# Tuning a minibinder against a Mog1p/PsbP-like protein

Our starting design is a helical minibinder of 69 residues, set against a Mog1p/PsbP-like protein from Coemansia. Every structure and every verdict on binding here is computed, not measured.

Target: MDDQEAMHVTLVKYESGLGVPGIMPPQISNSVEISAAPNGGQIVRQTFENNRPGSKQTGELSVDSAATVLNLVTQLTALPVSSERGGPDVFGANTVVLVRQGKQVVWGYNPGAGCTAGPDAETEFTVSSDHKAQFAEIISNIYQAGETAL

Starting design: SIEKKIERVIEKRFEVKSELEYEDLYAYLRWLHKNGVDFEKVPDDKLKEGFEYHSNLRKVLREKAGMYQ

Folding the sequences together gives this model.
């Protein structure tokens, strides 16, 4: 059932190197879903082939790993994001991110596949090089913390 | 209009079996347009391959990120 105290972070990471330029969408490398609360958490990692779900691994987070993830999620949700769906990958990390508290989305980043500049962008569509670096580091650390449980 | 062009391509070049498939195909062709691709000039086999990957991607994002796209 929903736990309003638990944080749920979903990461969908894309591979680089598209096949036919301009007509093929990004390929998913993997997804990771982590639930974290002060008493521990869970991770589910899934692979993909042709953007279809493949194998699935699950694990349980220690209290320490869950606390690490909660701290990283706090840092992640402090970053500026655009409300624009399908915009450019301003963070440049090939990762879709969704953060929920319970079932409520509290932060999200869903870049499009290399679109050119369109209509008016959201107020936070531009990010600094520092924010790009922070995003990449936070995402990497979330992956590392979760993968210890697999 | 681009909407009418998309509708004609779907009607002429695809056998759509459901409303969801139509919506996914519409989204794919619109996505191609936004990327600067003239989808009317793309061969059928390439369109169908790209659509498969794109619809699979949309399905993943719906399931894992809800309606966040």
């Amino acid at each position: 059932m929903d736990d309003q105290e638990a944080m749920h972070v979903t990461l969908v990471k894309y591979e680089s190197g598209l096949g036919v330029p301009g007509i093929m969408p990004p390929q998913i490398s993997n997804s990771v879903e982590i639930s974290a609360a002060p008493n521990g958490g869970q991770i589910v990692r899934q692979t993909f082939e042709n953007n279809r779900p493949g194998s699935k691994q699950t694990g349980e987070l220690s209290v320490d790993s869950a606390a690490t993830v909660l701290n990283l999620v706090t840092q992640l949700t402090a970053l500026p994001v655009s409300s624009e769906r399908g915009g450019p990958d301003v963070f440049g990390a090939n990762t879709v991110v969704l953060v929920r508290q319970g079932k409520q989305v509290v932060w999200g980043y869903n870049p499009g596949a290399g679109c050119t500049a369109g209509p008016d962008a959201e107020t936070e569509f531009t990010v600094s090089s520092d924010h790009k670096a922070q995003f990449a580091e936070i995402i990497s650390n979330i992956y590392q913390a979760g993968e210890t449980a697999l | 209009s681009i909407e009418k062009k998309i509708e004609r391509v779907i009607e002429k070049r695809f056998e759509v079996k459901s409303e969801l498939e139509y919506e996914d195909l519409y989204a794919y062709l619109r996505w191609l347009h936004k990327n600067g691709v003239d989808f009317e000039k793309v061969p059928d086999d390439k369109l169908k391959e790209g659509f498969e990957y794109h619809s699979n991607l949309r399905k993943v994002l719906r399931e894992k990120a809800g309606m966040y796209q």

Binder helix 2 meets a target loop running from G22 to P25, with Y28, W31 and L32 facing it. Helix 3 runs from that loop across the target's strands, laying Y53, L57, V60 and L61 on a largely nonpolar surface, while E52, N56 and K64 make polar contacts. In the binder's tail, Y68 rests against target L98, G108 and N110.

Each mutant is built on, and compared with, the best design so far, which we call the reference. Mutations are always in the binder.

## 1. W31->V

With W31->V, predicted binding comes out weaker than for the reference. The tryptophan on helix 2 lies against target M24 and P25, whereas the valine mutant cannot be placed on the target with any confidence. A short, branched side chain probably lacks the reach to cover this loop.

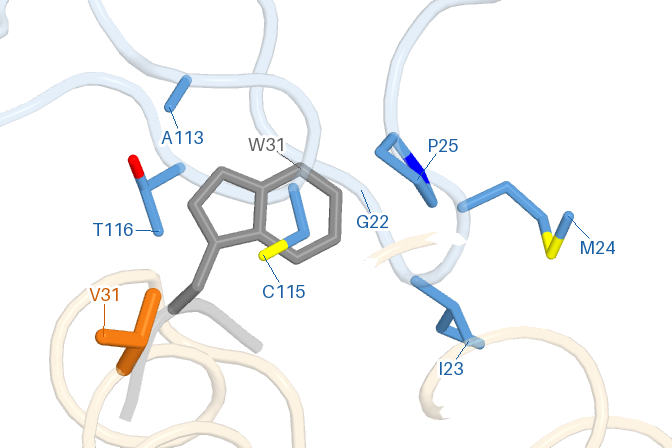
W31->V near target M24 and P25, with the old side chain in gray, the new one in orange and target residues in blue. Only one of the repeated predictions is pictured each time, with dashes for its possible hydrogen bonds; the text counts only contacts that most of the models share.

## 2. E52->Q

E52->Q, on helix 3, has a roughly neutral influence on predicted binding. The glutamate forms a salt bridge with target R52, while the uncharged glutamine finds no lasting partner. The bridge seems to be worth little, perhaps because water competes for both charges.

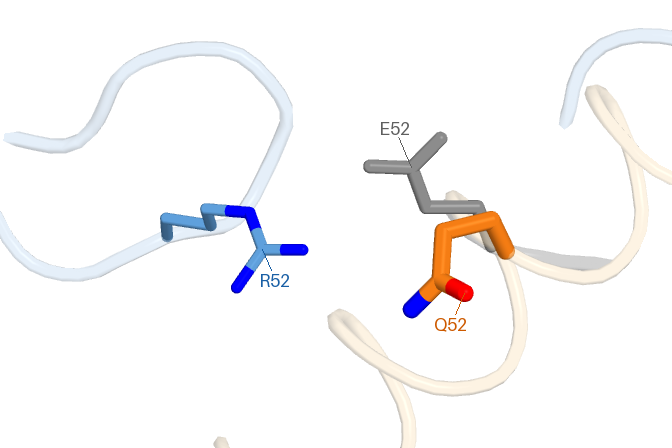
E52->Q beside target R52.

## 3. E52->R

E52->R leaves the design an about equally good binder in the prediction. The salt bridge to target R52 goes again, and the new arginine makes no stable contact. Since negative, neutral and positive side chains fare alike, charge appears unimportant here, and the reference keeps its glutamate.

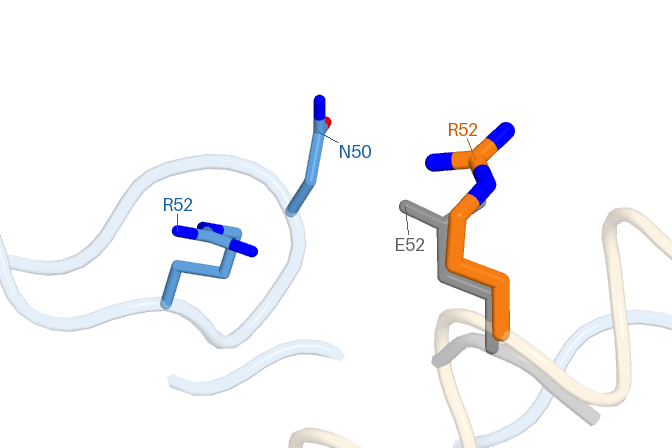
E52->R with target N50 and R52.

## 4. N56->I and M67->K

On this prediction, N56->I with M67->K would make binding weaker. On helix 3, isoleucine still touches target N51 and R52 but cannot make asparagine's hydrogen bond to the backbone of target N50. In the tail, methionine and lysine both merely graze target R85. The lost bond is a plausible cause, though the mutations are not tested separately.

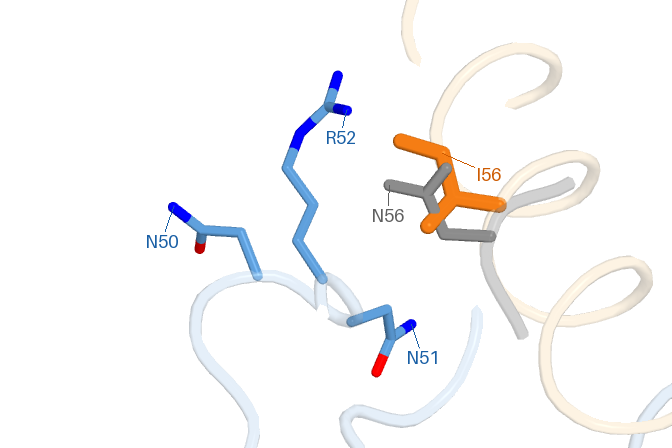
N56->I among target N50, N51 and R52.

## 5. Y28->M

With Y28->M, modelled binding is about equal to that of the reference. Helix 2 gives up the tyrosine's hydrogen bond to the backbone of target I23, and methionine only brushes target C115. Binder H54 now bonds to that same backbone, while binder R30 and R58 reach target P119 and C115 respectively. These gains may offset the loss.

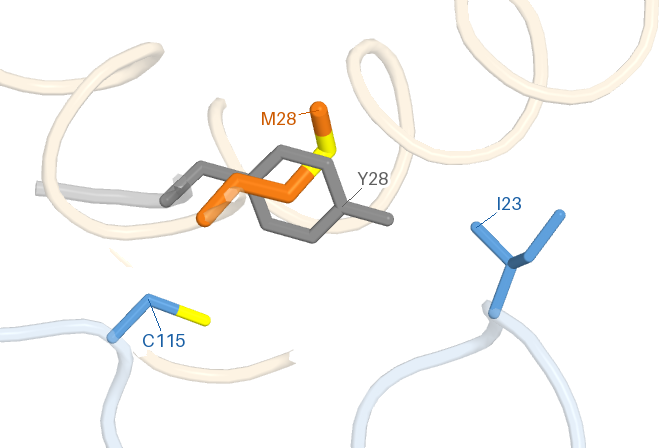
Y28->M with target I23 and C115.

## 6. Q69->I

Q69->I, at the tip of the tail, is predicted to favor binding. Glutamine hardly meets target R85, whereas the isoleucine's backbone hydrogen-bonds to it. Binder Y68 also settles against R85, binder L57 reaches target C115, and binder K34 forms a salt bridge with target D120.

Any residue could offer that backbone bond, so isoleucine may act indirectly, by changing how the tail lies. This mutant becomes the reference.

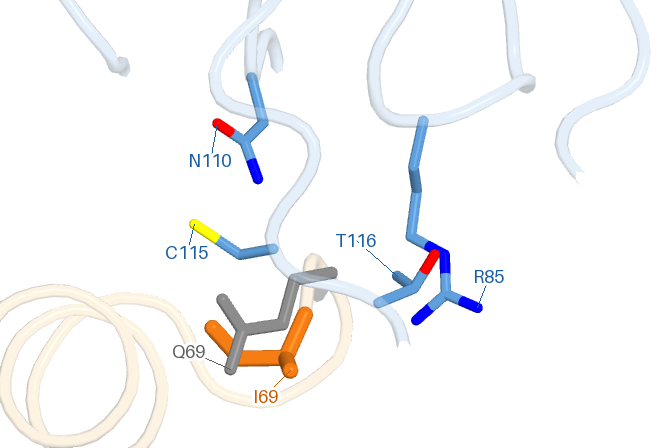
Q69->I with target R85, N110, C115 and T116.

## 7. L25->V and L57->N

L25->V with L57->N leaves a weaker predicted binder. Position 25, on helix 2, has no lasting target contact with either side chain. On helix 3, L57 touches target Y14, I28 and C115, but asparagine keeps only Y14, adding a hydrogen bond to it. That bond may be poor payment for the lost nonpolar contact, although L25->V could also contribute.

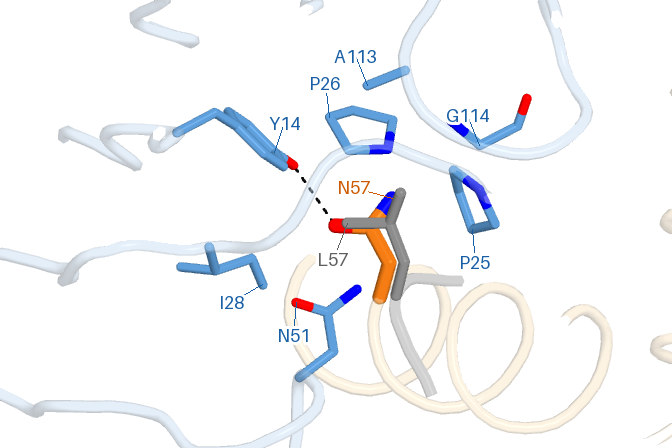
L57->N near target Y14 and I28.

## 8. Y28->W

On this prediction, Y28->W would weaken binding. Tryptophan leans on target I23 without making the tyrosine's hydrogen bond to its backbone, and binder L57 loses target C115. Methionine gives up the same bond at no apparent cost, so the trouble may be a larger, rigid ring that its neighbors accommodate less easily.

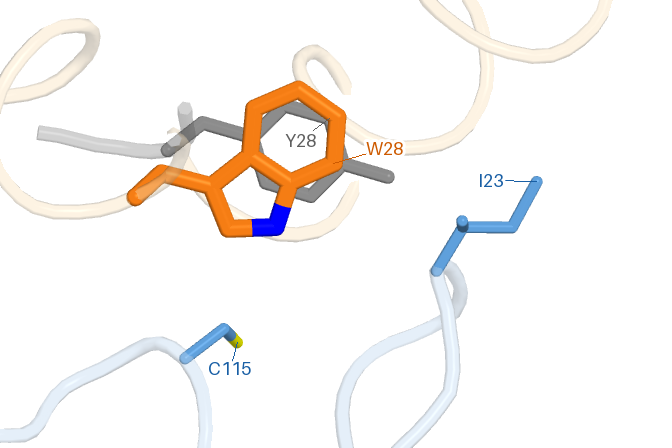
Y28->W with target I23 and C115.

## 9. L57->A

With L57->A, computed binding falls below that of the reference. Alanine touches target N51 but abandons the leucine's partners, target Y14, I28 and C115, and binder M67 and Y68 let go of target R85. This time position 57 changes alone. Together with the asparagine mutant, it suggests that this patch needs a sizeable hydrophobic side chain.

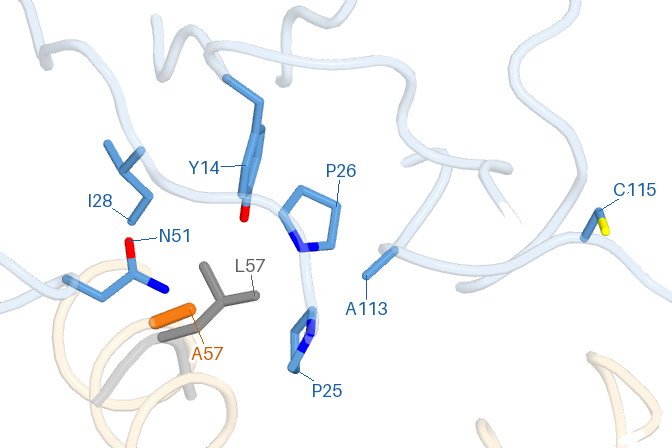
L57->A with target Y14, I28, N51 and C115.

## 10. H54->F

H54->F, within the binding face of helix 3, favors binding in the prediction. Histidine touches target P25, and phenylalanine spans both P25 and C115. In the tail, binder M67 gains target L98 and N110 as binder Y68 leaves target R85.

A slightly larger, wholly nonpolar ring plausibly suits the space between a proline and a cysteine, tying together two target loops. F54 joins I69 in the reference.

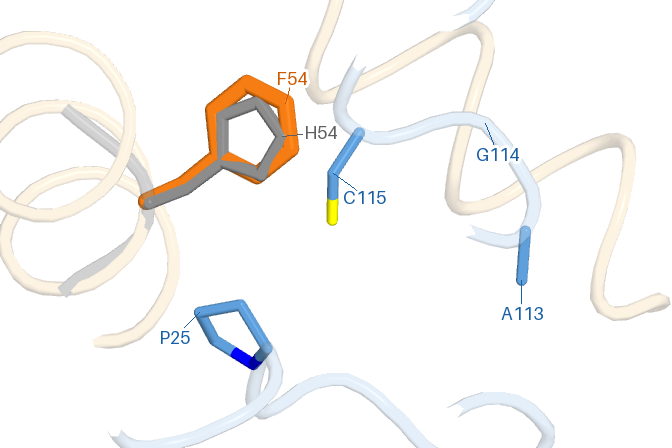
H54->F with target P25, A113, G114 and C115.

## 11. Y53->I

Y53->I leaves predicted binding about as good as before. Isoleucine retains this helix 3 position's contacts with target M24, P25 and N50, and its backbone still bonds to target N51. The tyrosine's contact with target Q27 and hydrogen bond to N50 disappear. Hydrophobic cover seems to be the main job here, and Y53 stays.

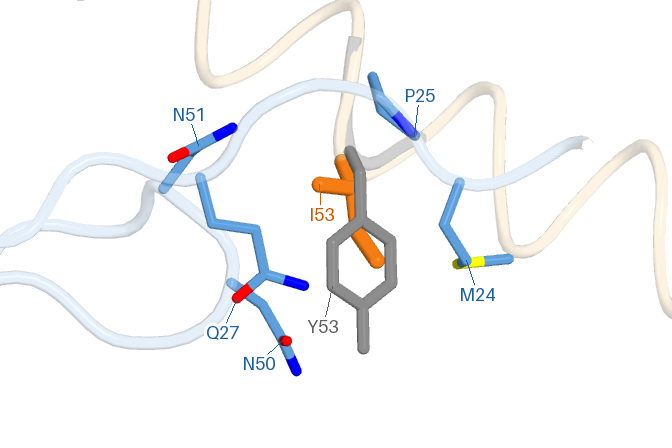
Y53->I among target M24, P25, Q27, N50 and N51.

## 12. W31->M

On this prediction, W31->M would make little difference. In the current reference, the tryptophan touches target I23, M24, P25, A113 and G114 and hydrogen-bonds to the backbone of A113. Methionine keeps only P25 and G114, while in the tail binder Y68 gains contacts and M67 loses some.

Methionine may have the reach that valine lacks, though the two are tested on different references. W31 is retained.

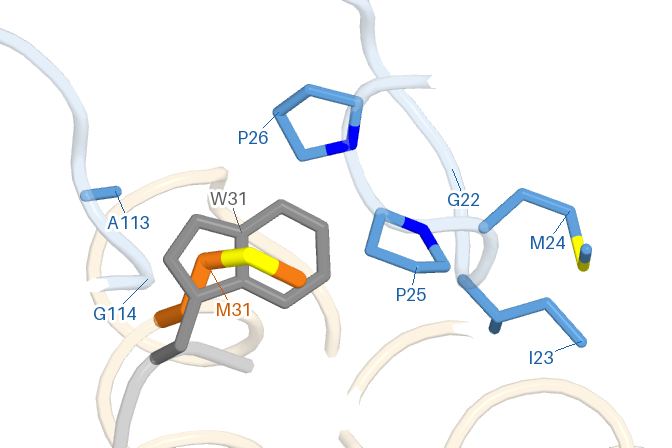
W31->M near target M24, P25, A113 and G114.

## 13. L61->M

With L61->M, predicted binding roughly matches the reference. Leucine on helix 3 touches target V12, and methionine extends to target V96 as well. Meanwhile, binder W31 loses its bond to target A113 and its contact with G114. Either nonpolar side chain appears to suit these valines, and the reference is unchanged.

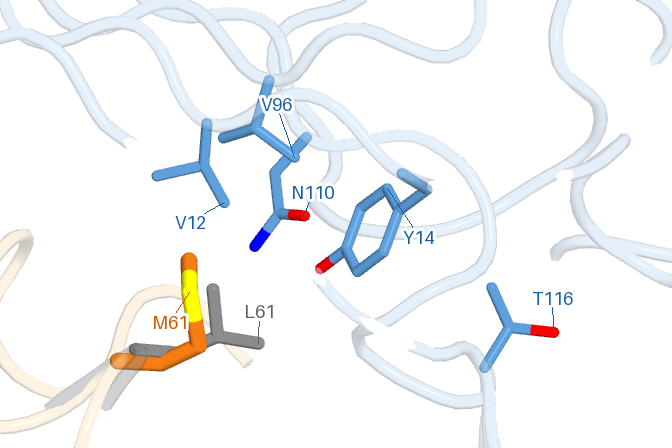
L61->M with target V12, Y14 and V96.

## 14. V60->Y

V60->Y, on helix 3, is expected to disfavor binding. Valine nestles against target I28 and F48. Tyrosine keeps F48, leaves I28, reaches target P53 and hydrogen-bonds to target S31. Binder K64 then loses both S31 and its hydrogen bond to target Q46, suggesting that the big ring crowds out a useful neighbor.

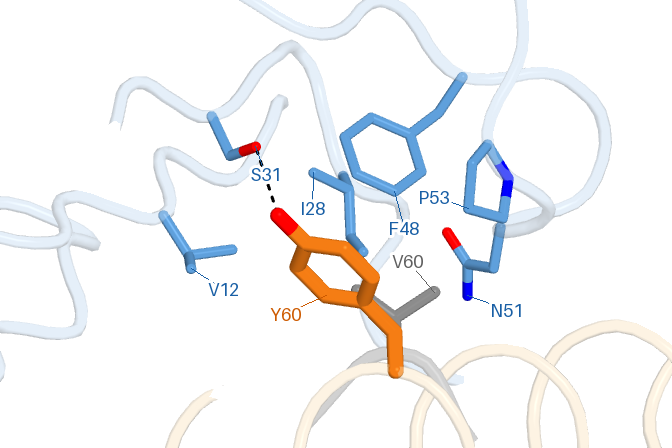
V60->Y with target I28, S31, F48 and P53.

## 15. R58->Y

R58->Y leaves the design a weaker binder, as modelled. From helix 3, the arginine hydrogen-bonds to the backbone of target C115, while tyrosine finds no stable target contact. A long, flexible hydrogen-bond donor can probably reach this loop in a way that a stiff ring cannot.

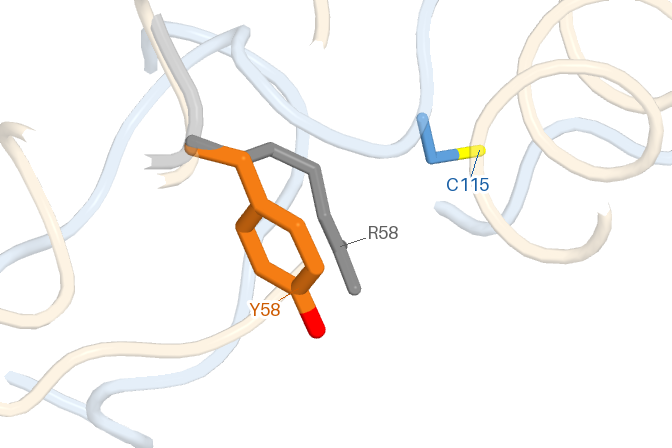
R58->Y beside target C115.

## 16. Y28->T

On this prediction, Y28->T would make binding much weaker. The reference's tyrosine bonds to the backbone of target I23, but the threonine mutant has no reliable placement, so there are no new contacts to read. With methionine tolerated and tryptophan disfavored, size may be the key. Threonine is probably too short, and its branching also suits a helix poorly.

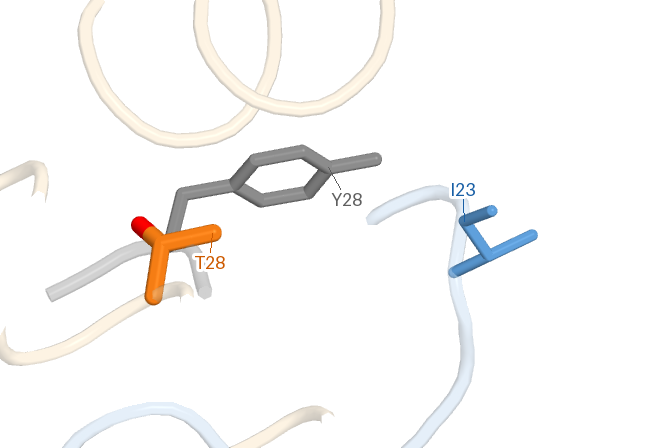
Y28->T beside target I23.

## 17. F54->Y and K64->Y

With F54->Y and K64->Y, both on helix 3, predicted binding is weaker than for the reference. Y54 keeps target P25 but loses C115, and binder R58 loses its bond to C115 too. Y64 touches target T10 and V12 and bonds to S31, giving up the lysine's salt bridge to target E33, hydrogen bond to Q46 and contact with F48. Either set of losses could explain the result.

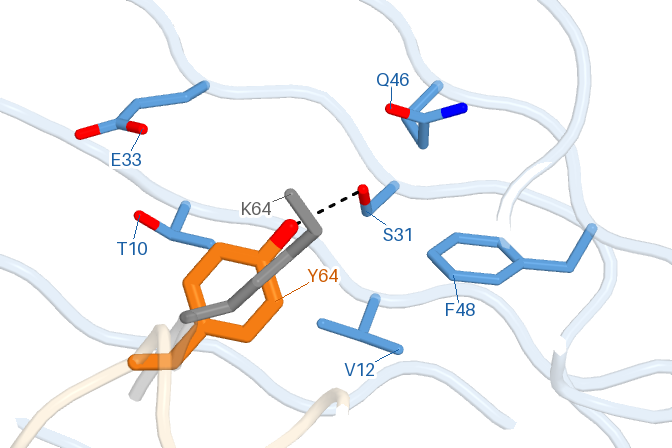
K64->Y with target T10, V12, S31, E33, Q46 and F48.

## 18. G50->K and A65->V

G50->K with A65->V, both on helix 3, favors binding in the computed complex. Glycine scarcely reaches the target, whereas lysine lies along target I23 and M24, presumably using its nonpolar stem. Valine turns alanine's glancing contact with target L98 into a proper one. Binder Y68 gains a bond to the backbone of target G108, while binder Y53 loses its hydrogen bond to target N50.

Both mutations seem to fill spare room, and replacing glycine may steady the helix, but neither can be credited alone. Both are carried forward.

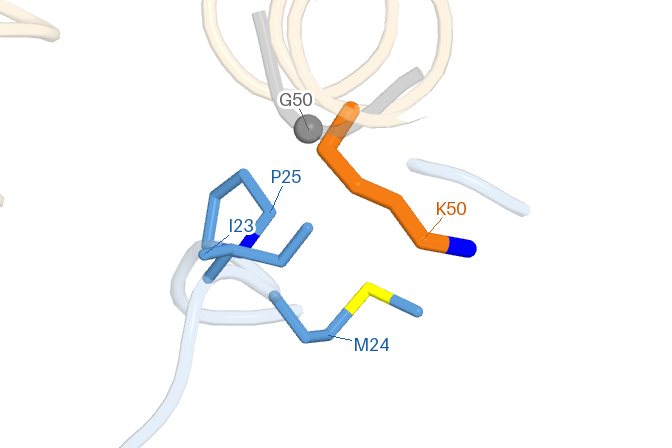
G50->K with target I23, M24 and P25.

## The resulting design

The best design overall combines G50->K, H54->F, A65->V and Q69->I. It is predicted to bind far better than the start, and its modelled interface is a confident one.

Final design: SIEKKIERVIEKRFEVKSELEYEDLYAYLRWLHKNGVDFEKVPDDKLKEKFEYFSNLRKVLREKVGMYI

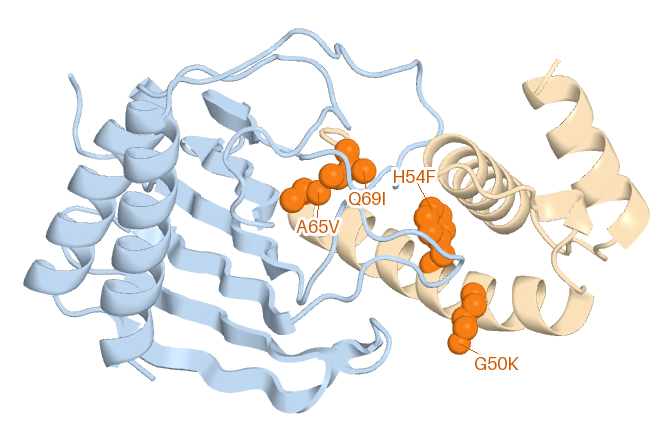
The whole final complex, with the target in pale blue, the binder in pale orange and the side chains that differ from the start as orange spheres.

## What this target wants

The predictions favor broad hydrophobic cover of the target loop from I23 to P26 and of nearby C115. On the binder, that means phenylalanine at 54, a long side chain such as tryptophan or methionine at 31, tyrosine or methionine at 28, and tyrosine or isoleucine at 53. Over the target's strands, they favor leucine at binder position 57, compact valine at 60, and leucine or methionine at 61. Binder K50 and V65 help as a pair, and isoleucine is preferred to glutamine at 69.

The polar contacts that look worth keeping are binder R58 to the backbone of target C115 and, less certainly, binder N56 to target N50 and binder K64 to target E33 and Q46. Charge at binder position 52 seems to matter little.

The predictions argue against short side chains at binder positions 28, 31 and 57, tryptophan at 28, and tyrosine at 58 or 60. They favor filling nonpolar gaps with side chains that leave their neighbors' contacts largely intact.